Researcher: The nanobody covers a surface of strands and flanking loops on a mannose-6-phosphate isomerase-like protein of the cupin superfamily, from Actinomycetes.

Target: MLTKITPAAEAASLDEYWSQRVLTAANGNLFKVAKGLGSTRWHAHDDQDETFLMLAGTLTVHLRDGSVELTPGDLLVIPRGVEHRPEAAGEARFLLVGPEVTSTEAGGKPA

Starting nanobody: DVQLQASGGGSVQAGGSLRLSCVASQNINSFQYMGWYRQVPGSQRERVALILPHVTDYAGSVEGRFTISRDNAKNSIYLQMNNLKPEDSAVYYCRAVTSSSYWGQGTQVTVSS

Computed backbone of the complex, before any changes:
Amino acid sequence: MLTKITPAAEAASLDEYWSQRVLTAANGNLFKVAKGLGSTRWHAHDDQDETFLMLAGTLTVHLRDGSVELTPGDLLVIPRGVEHRPEAAGEARFLLVGPEVTSTEAGGKPA
Amino acid sequence: DVQLQASGGGSVQAGGSLRLSCVASQNINSFQYMGWYRQVPGSQRERVALILPHVTDYAGSVEGRFTISRDNAKNSIYLQMNNLKPEDSAVYYCRAVTSSSYWGQGTQVTVSS
Repeated sequence: MLTKITPAAEAASLDEYWSQRVLTAANGNLFKVAKGLGSTRWHAHDDQDETFLMLAGTLTVHLRDGSVELTPGDLLVIPRGVEHRPEAAGEARFLLVGPEVTSTEAGGKPA
Repeated sequence: DVQLQASGGGSVQAGGSLRLSCVASQNINSFQYMGWYRQVPGSQRERVALILPHVTDYAGSVEGRFTISRDNAKNSIYLQMNNLKPEDSAVYYCRAVTSSSYWGQGTQVTVSS
């Protein structure tokens, strides 16, 4: 039986900021949601590209050479090795796609 | 701390079958997902299959031949490997993921021509 998932609802139900919940998997990718408030540390993921799809709120992704603002419906791929620092002035909710969870102890937690 | 015990490896001729088992030291419903990986000496581990409560995903090289499953009552996952080929020879590892990643000890699978 196929099961529909509503990523916006899943992200809204999260209890912790900058912590990824895995929703499903396909073709070697995990589909995950997270919510953010404040900022993470600067970080990069050497082993994977990371896709953000905005669901609610506004997320500013700082790069060493500029910033990208994401609003609902926007998609951004951060290539492996590229340093970035997500920041949200108000609660932001987003879908993440990639082969691994990136909010582990090695990545992701707020500054 | 999570402990994973993998077993069921062995030697088999091409075309044969093996069933791997991995027993976790805690309730597997607490993990975000589990999976099977394999490694040939000198290469990186490759993901073979992964399982979530309602979803499975397979590497293209094993699709249709391998089946991952779980038994929540036994805190176990399994890998049924059918129509084995020599290129399936590797050390197989089970993995469980929460906010951290936990690996079992490997079990050797050797497929001869």

Modeller: Numbering runs sequentially along each chain. All structures and binding effects here are computed, not measured. Each variant is compared with the reference, the best design so far.

Researcher: What does L50M+D57E+S99K do? In CDR2, L50 grazes target A25 and L30, while D57 rests on target A26 and hydrogen-bonds to the N27 and G28 backbone. S99 in CDR3 brushes target T104 and E105.

Modeller: Predicted affinity increases, making this the reference. M50 packs against target L30, E57 adds target A25, and K99 forms a salt bridge with target E16. Framework Y37 and R47 also engage target E100. Longer reach may help, but the changes share the credit.

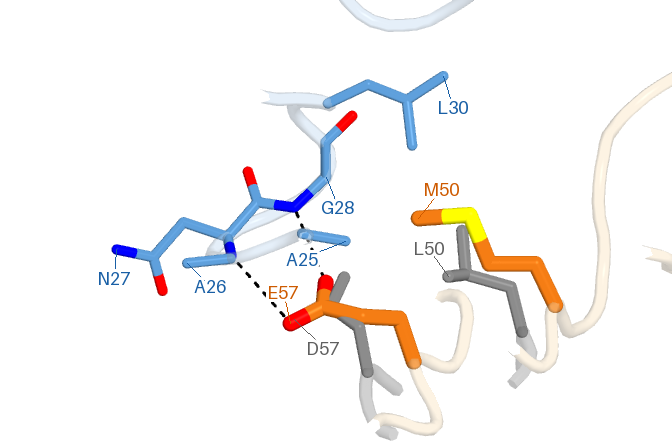
D57E and L50M near target A25 to G28 and L30, with old side chains gray, new ones orange and target residues blue. Dashes in these pictures mark polar contacts in a single prediction; the description keeps to bonds found in a majority of the models.

Researcher: And L52Y? This CDR2 leucine lies against target T24 and A25.

Modeller: Predicted binding is much weaker. Tyrosine trades target T24 for L30, which binder M50 loses, and binder Y37 loses its bond to target E100. The ring probably crowds its neighbours.

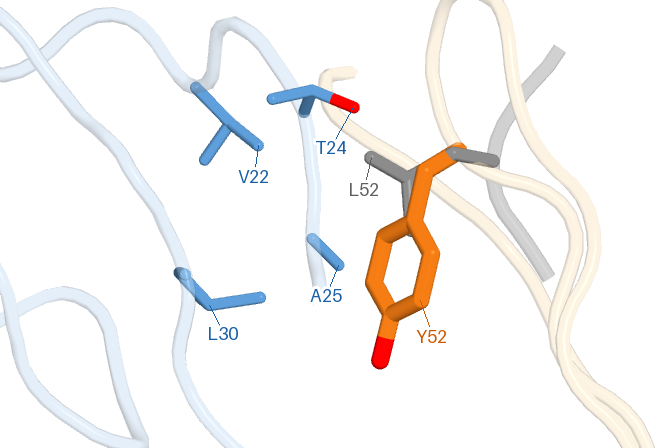
L52Y beside target V22, T24, A25 and L30.

Researcher: What about the smaller L52V at that T24 and A25 contact?

Modeller: The modelled interface deteriorates sharply. Valine keeps only target T24, and binder V55 and E57 also lose target A25. It seems too short to span the patch.

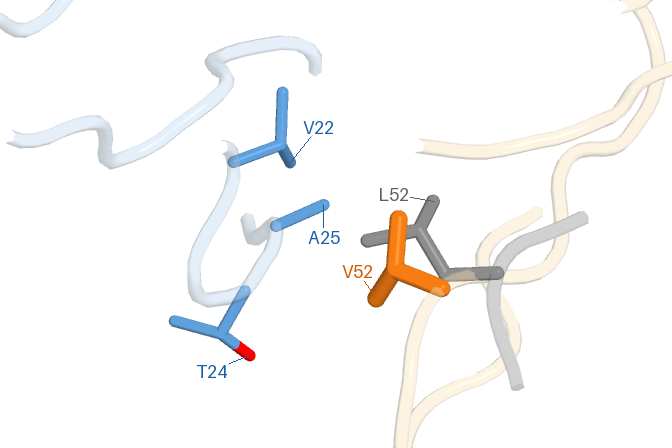
L52V beside target V22, T24 and A25.

Researcher: Y33 in CDR1 touches target V22 and L30 and hydrogen-bonds to E100. How does Y33F fare?

Modeller: It is predicted to diminish binding. Phenylalanine retains only target V22. The missing hydroxyl probably both bonds to the target and positions the ring.

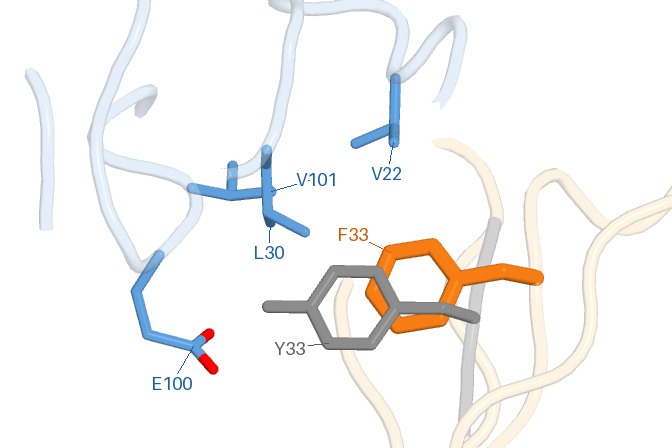
Y33F near target V22, L30, E100 and V101.

Researcher: Consider E57L+K99H+S100Y. E57 contacts target A25 to G28, K99 pairs with target E16, and S100 hydrogen-bonds to target E105.

Modeller: Predicted affinity decreases. L57 touches target A25 and G28 without hydrogen bonds, H99 swaps the salt bridge for a bond to target S19, and Y100 only skims target T104. Any of these polar losses could contribute.

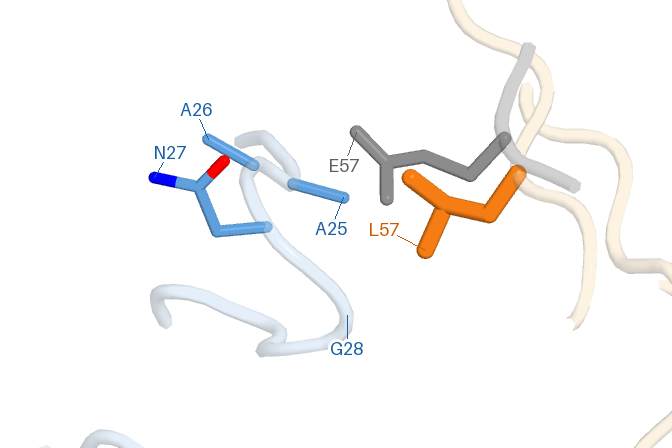
E57L beside target A25 to G28.

Researcher: R95 in CDR3 forms a salt bridge with target E100. What happens with R95K?

Modeller: The modelled interface improves, and this becomes the reference. Lysine keeps the bridge, while binder Y33 and E57 gain backbone hydrogen bonds to target V101 and A26, respectively. Its smaller charged group may let the neighbours settle closer.

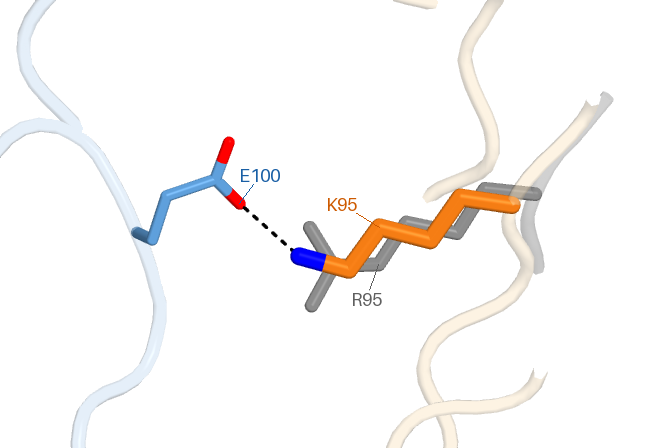
R95K beside target E100.

Researcher: And Q32N+S101W? Q32 in CDR1 bonds to the backbone of target Q20 and V22 and packs against V22. S101 has no lasting contact.

Modeller: The pair is predicted to be strongly deleterious. N32 keeps both bonds and W101 reaches target A106, but binder Y33, M50 and L52 each lose a contact. The binder may shift, though neither change can be singled out.

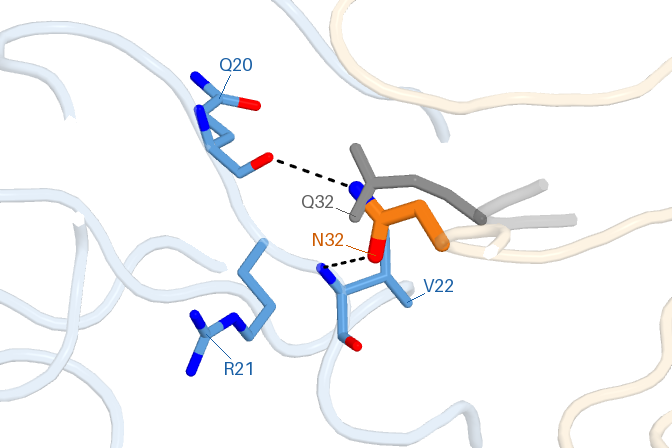
Q32N beside target Q20, R21 and V22.

Researcher: What of L52Y+S100T+S101Y? L52 touches target V22, T24 and A25, and neither serine holds a steady contact.

Modeller: Predicted binding is far weaker. Y52 again moves toward target L30, while T100 and Y101 find no stable partner. Given its result alone, the tyrosine at 52 is the likely cause.

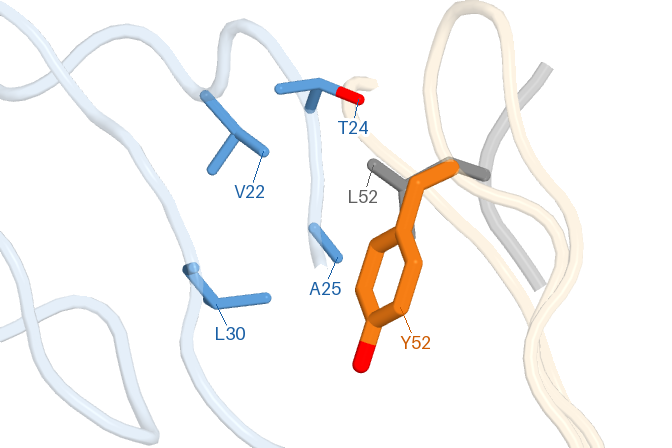
L52Y near target V22, T24, A25 and L30.

Researcher: How about Q32R+V55A? Q32 holds the target's Q20 and V22 backbone, and V55 in CDR2 grazes target T24 and A25.

Modeller: Predicted affinity decreases steeply. R32 bonds to target S19, Q20 and S103 but leaves V22, and A55 only brushes target T24. New bonds apparently cannot make up for a looser hold on the strand.

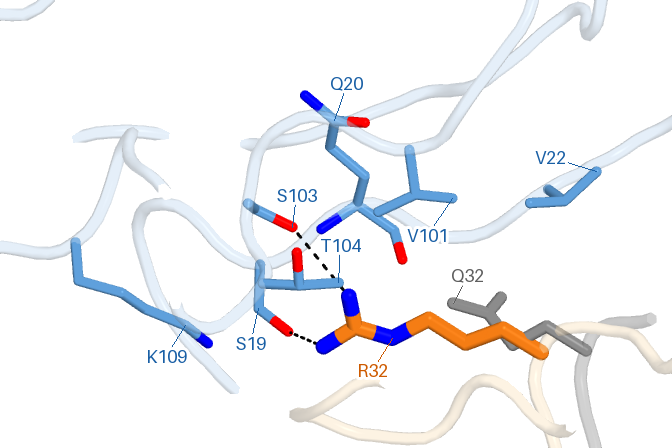
Q32R among target S19, Q20, V22, V101, S103, T104 and K109.

Researcher: E57 packs against target A25 and A26 and bonds to the backbone from A26 to G28. What does E57V do?

Modeller: The modelled interface deteriorates. Valine hardly reaches target A25 and G28. Its side chain cannot accept hydrogen bonds from backbone NH groups, which probably explains the loss.

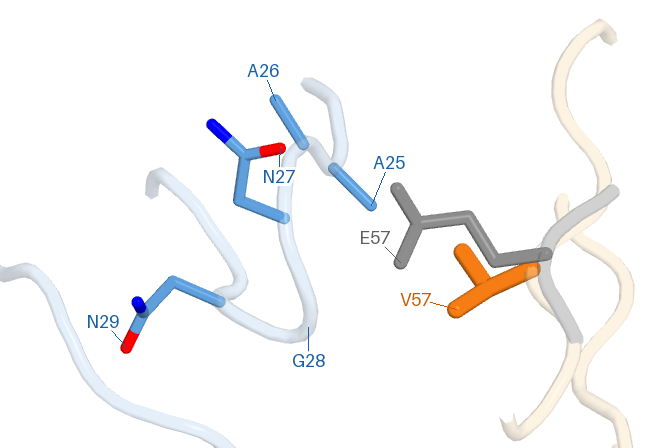
E57V beside target A25 to N29.

Researcher: And Y33H+E57D? Y33 touches target V22, L30 and V101 and bonds to E100 and the V101 backbone, while E57 holds that same turn.

Modeller: This is predicted to diminish binding greatly. No reliable binding arrangement emerges, so contacts cannot explain the result.

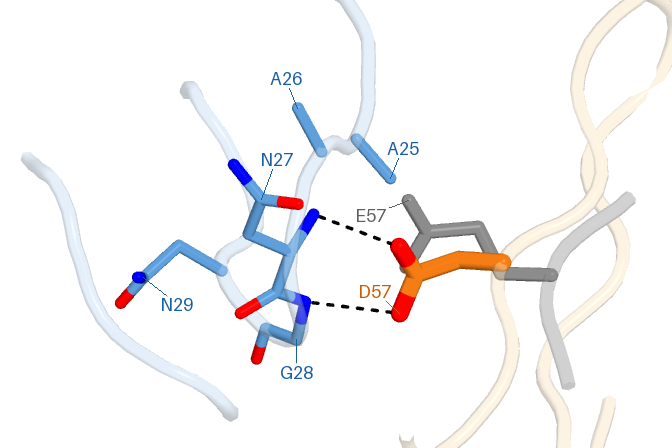
E57D with target A25 to N29.

Researcher: What about Q32S+Y33V? Together, the original residues engage target Q20, V22, L30, E100 and V101.

Modeller: Predicted binding is much weaker. S32 touches target V22, V33 scarcely does, and their hydrogen bonds vanish. Both side chains are probably too short.

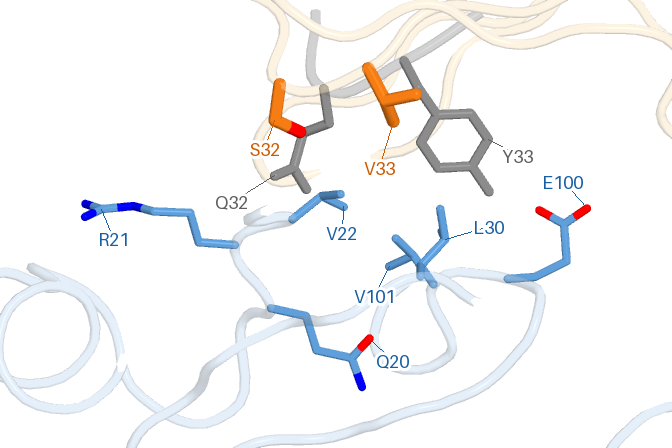
Y33V and Q32S near target Q20 to V22, L30, E100 and V101.

Researcher: Consider V55I+T98D. V55 lightly touches target T24 and A25, and T98 in CDR3 has no persistent contact.

Modeller: The pair is predicted to boost binding and becomes the reference. I55 packs against both target residues, while D98 holds no steady contact. Isoleucine's extra carbon plausibly fills a gap, although its effect is not isolated.

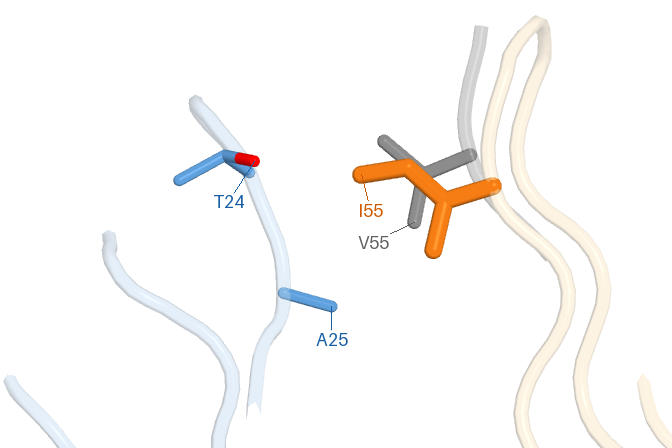
V55I beside target T24 and A25.

Researcher: How does Y33F+L52I fare? Y33 links target V22 and L30 with E100 and V101, and L52 covers target T24 and A25.

Modeller: The modelled interface deteriorates markedly. F33 keeps only target L30, and I52 trades target A25 for V22. Losing the hydroxyl probably costs again, and isoleucine's different branching may add to that.

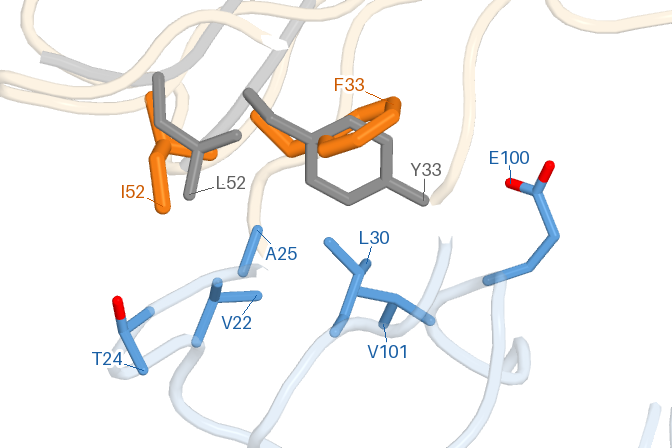
Y33F and L52I near target V22, T24, A25, L30, E100 and V101.

Researcher: And E57D+K95R+K99S? E57 contacts target A25 to G28, while K95 and K99 pair with target E100 and E16.

Modeller: Predicted affinity decreases greatly. D57 loses target A25 and the A26 backbone bond, and S99 loses its partner. R95 keeps the salt bridge, but binder Y33 leaves target V101, consistent with lysine fitting better.

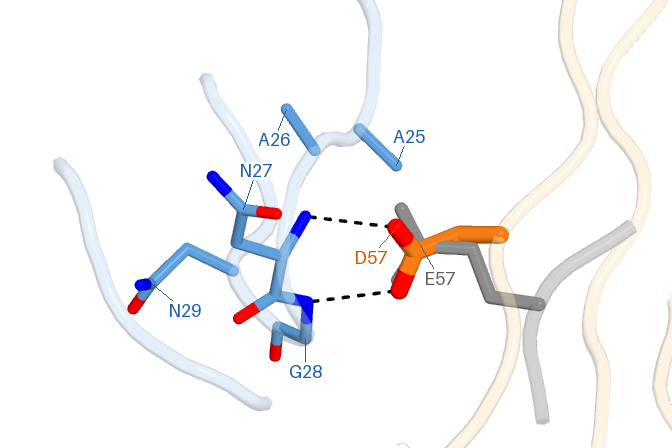
E57D beside target A25 to N29.

Researcher: What does I55M+V97P+S100D do? I55 rests on target T24 and A25, V97 in CDR3 on target V101, and S100 skims target S103.

Modeller: It is predicted to be highly deleterious. M55 retains only target T24, P97 and D100 have no steady contacts, and binder K99 loses target E16. Proline may reshape CDR3, but the causes are not separated.

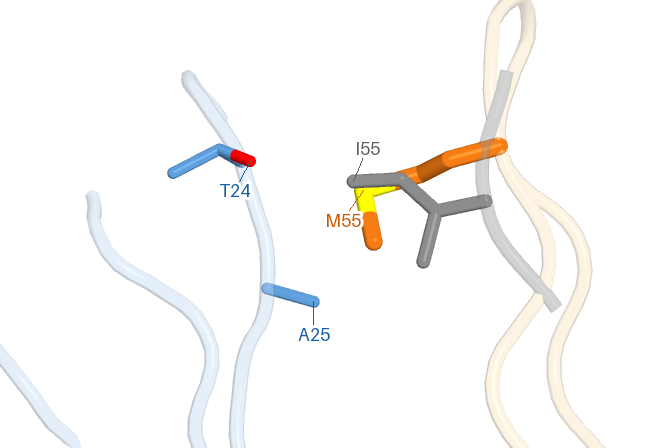
I55M beside target T24 and A25.

Researcher: What about M50L+E57D+K99S? M50 touches target L30, E57 spans target A25 to G28, and K99 pairs with target E16.

Modeller: Predicted binding is weaker. L50 still meets target L30, but D57 makes fewer contacts and S99 only grazes target T104. Shorter reach and the lost salt bridge are plausible reasons.

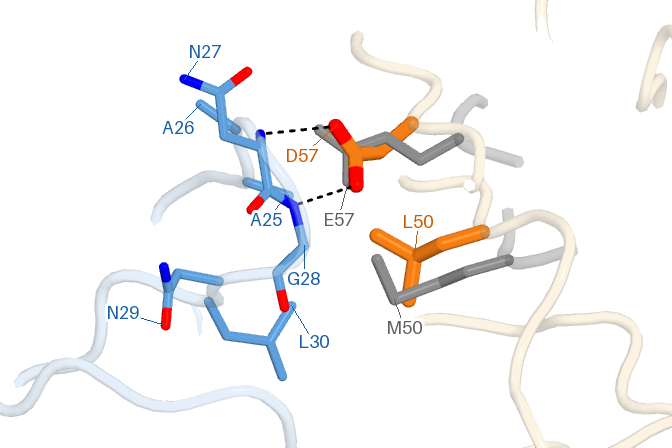
E57D and M50L beside target A25 to L30.

Researcher: Which design is best overall?

Modeller: The one carrying L50M+V55I+D57E+R95K+T98D+S99K. Its predicted binding is far stronger than the starting nanobody's, and its interface is modelled with confidence.

Final nanobody: DVQLQASGGGSVQAGGSLRLSCVASQNINSFQYMGWYRQVPGSQRERVAMILPHITEYAGSVEGRFTISRDNAKNSIYLQMNNLKPEDSAVYYCKAVDKSSYWGQGTQVTVSS

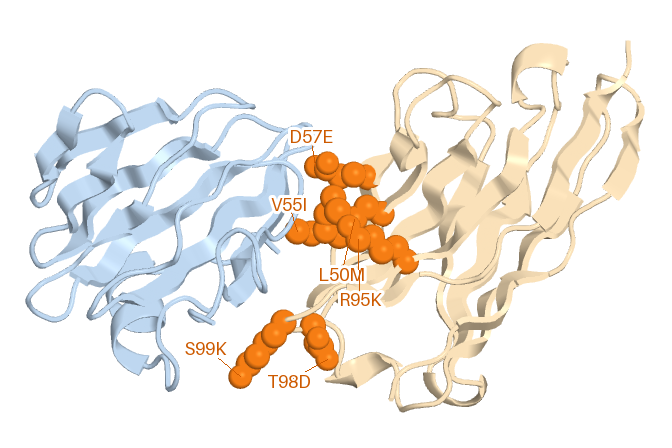
The final complex, target pale blue and binder pale orange, with side chains that differ from the start as orange spheres.

Researcher: What does this target want from a binder?

Modeller: The predictions favor well-fitted nonpolar side chains over its strands, with polar anchors around them. Binder L52 and I55 cover target T24 and A25, and M50 meets target L30. Binder Q32 bonds to the target's Q20 and V22 backbone, and Y33 supplies both a ring and a hydroxyl. Position 57 suits a long hydrogen-bond acceptor, glutamate, facing target A26 to G28.

The acidic target residues suit positive partners: K95 and R47 for E100, with Y37 alongside, and K99 for E16. Support for M50, I55 and K99 comes only from combined changes. The predictions argue against enlarging or shortening L52, removing Y33's hydroxyl, or making position 57 nonpolar.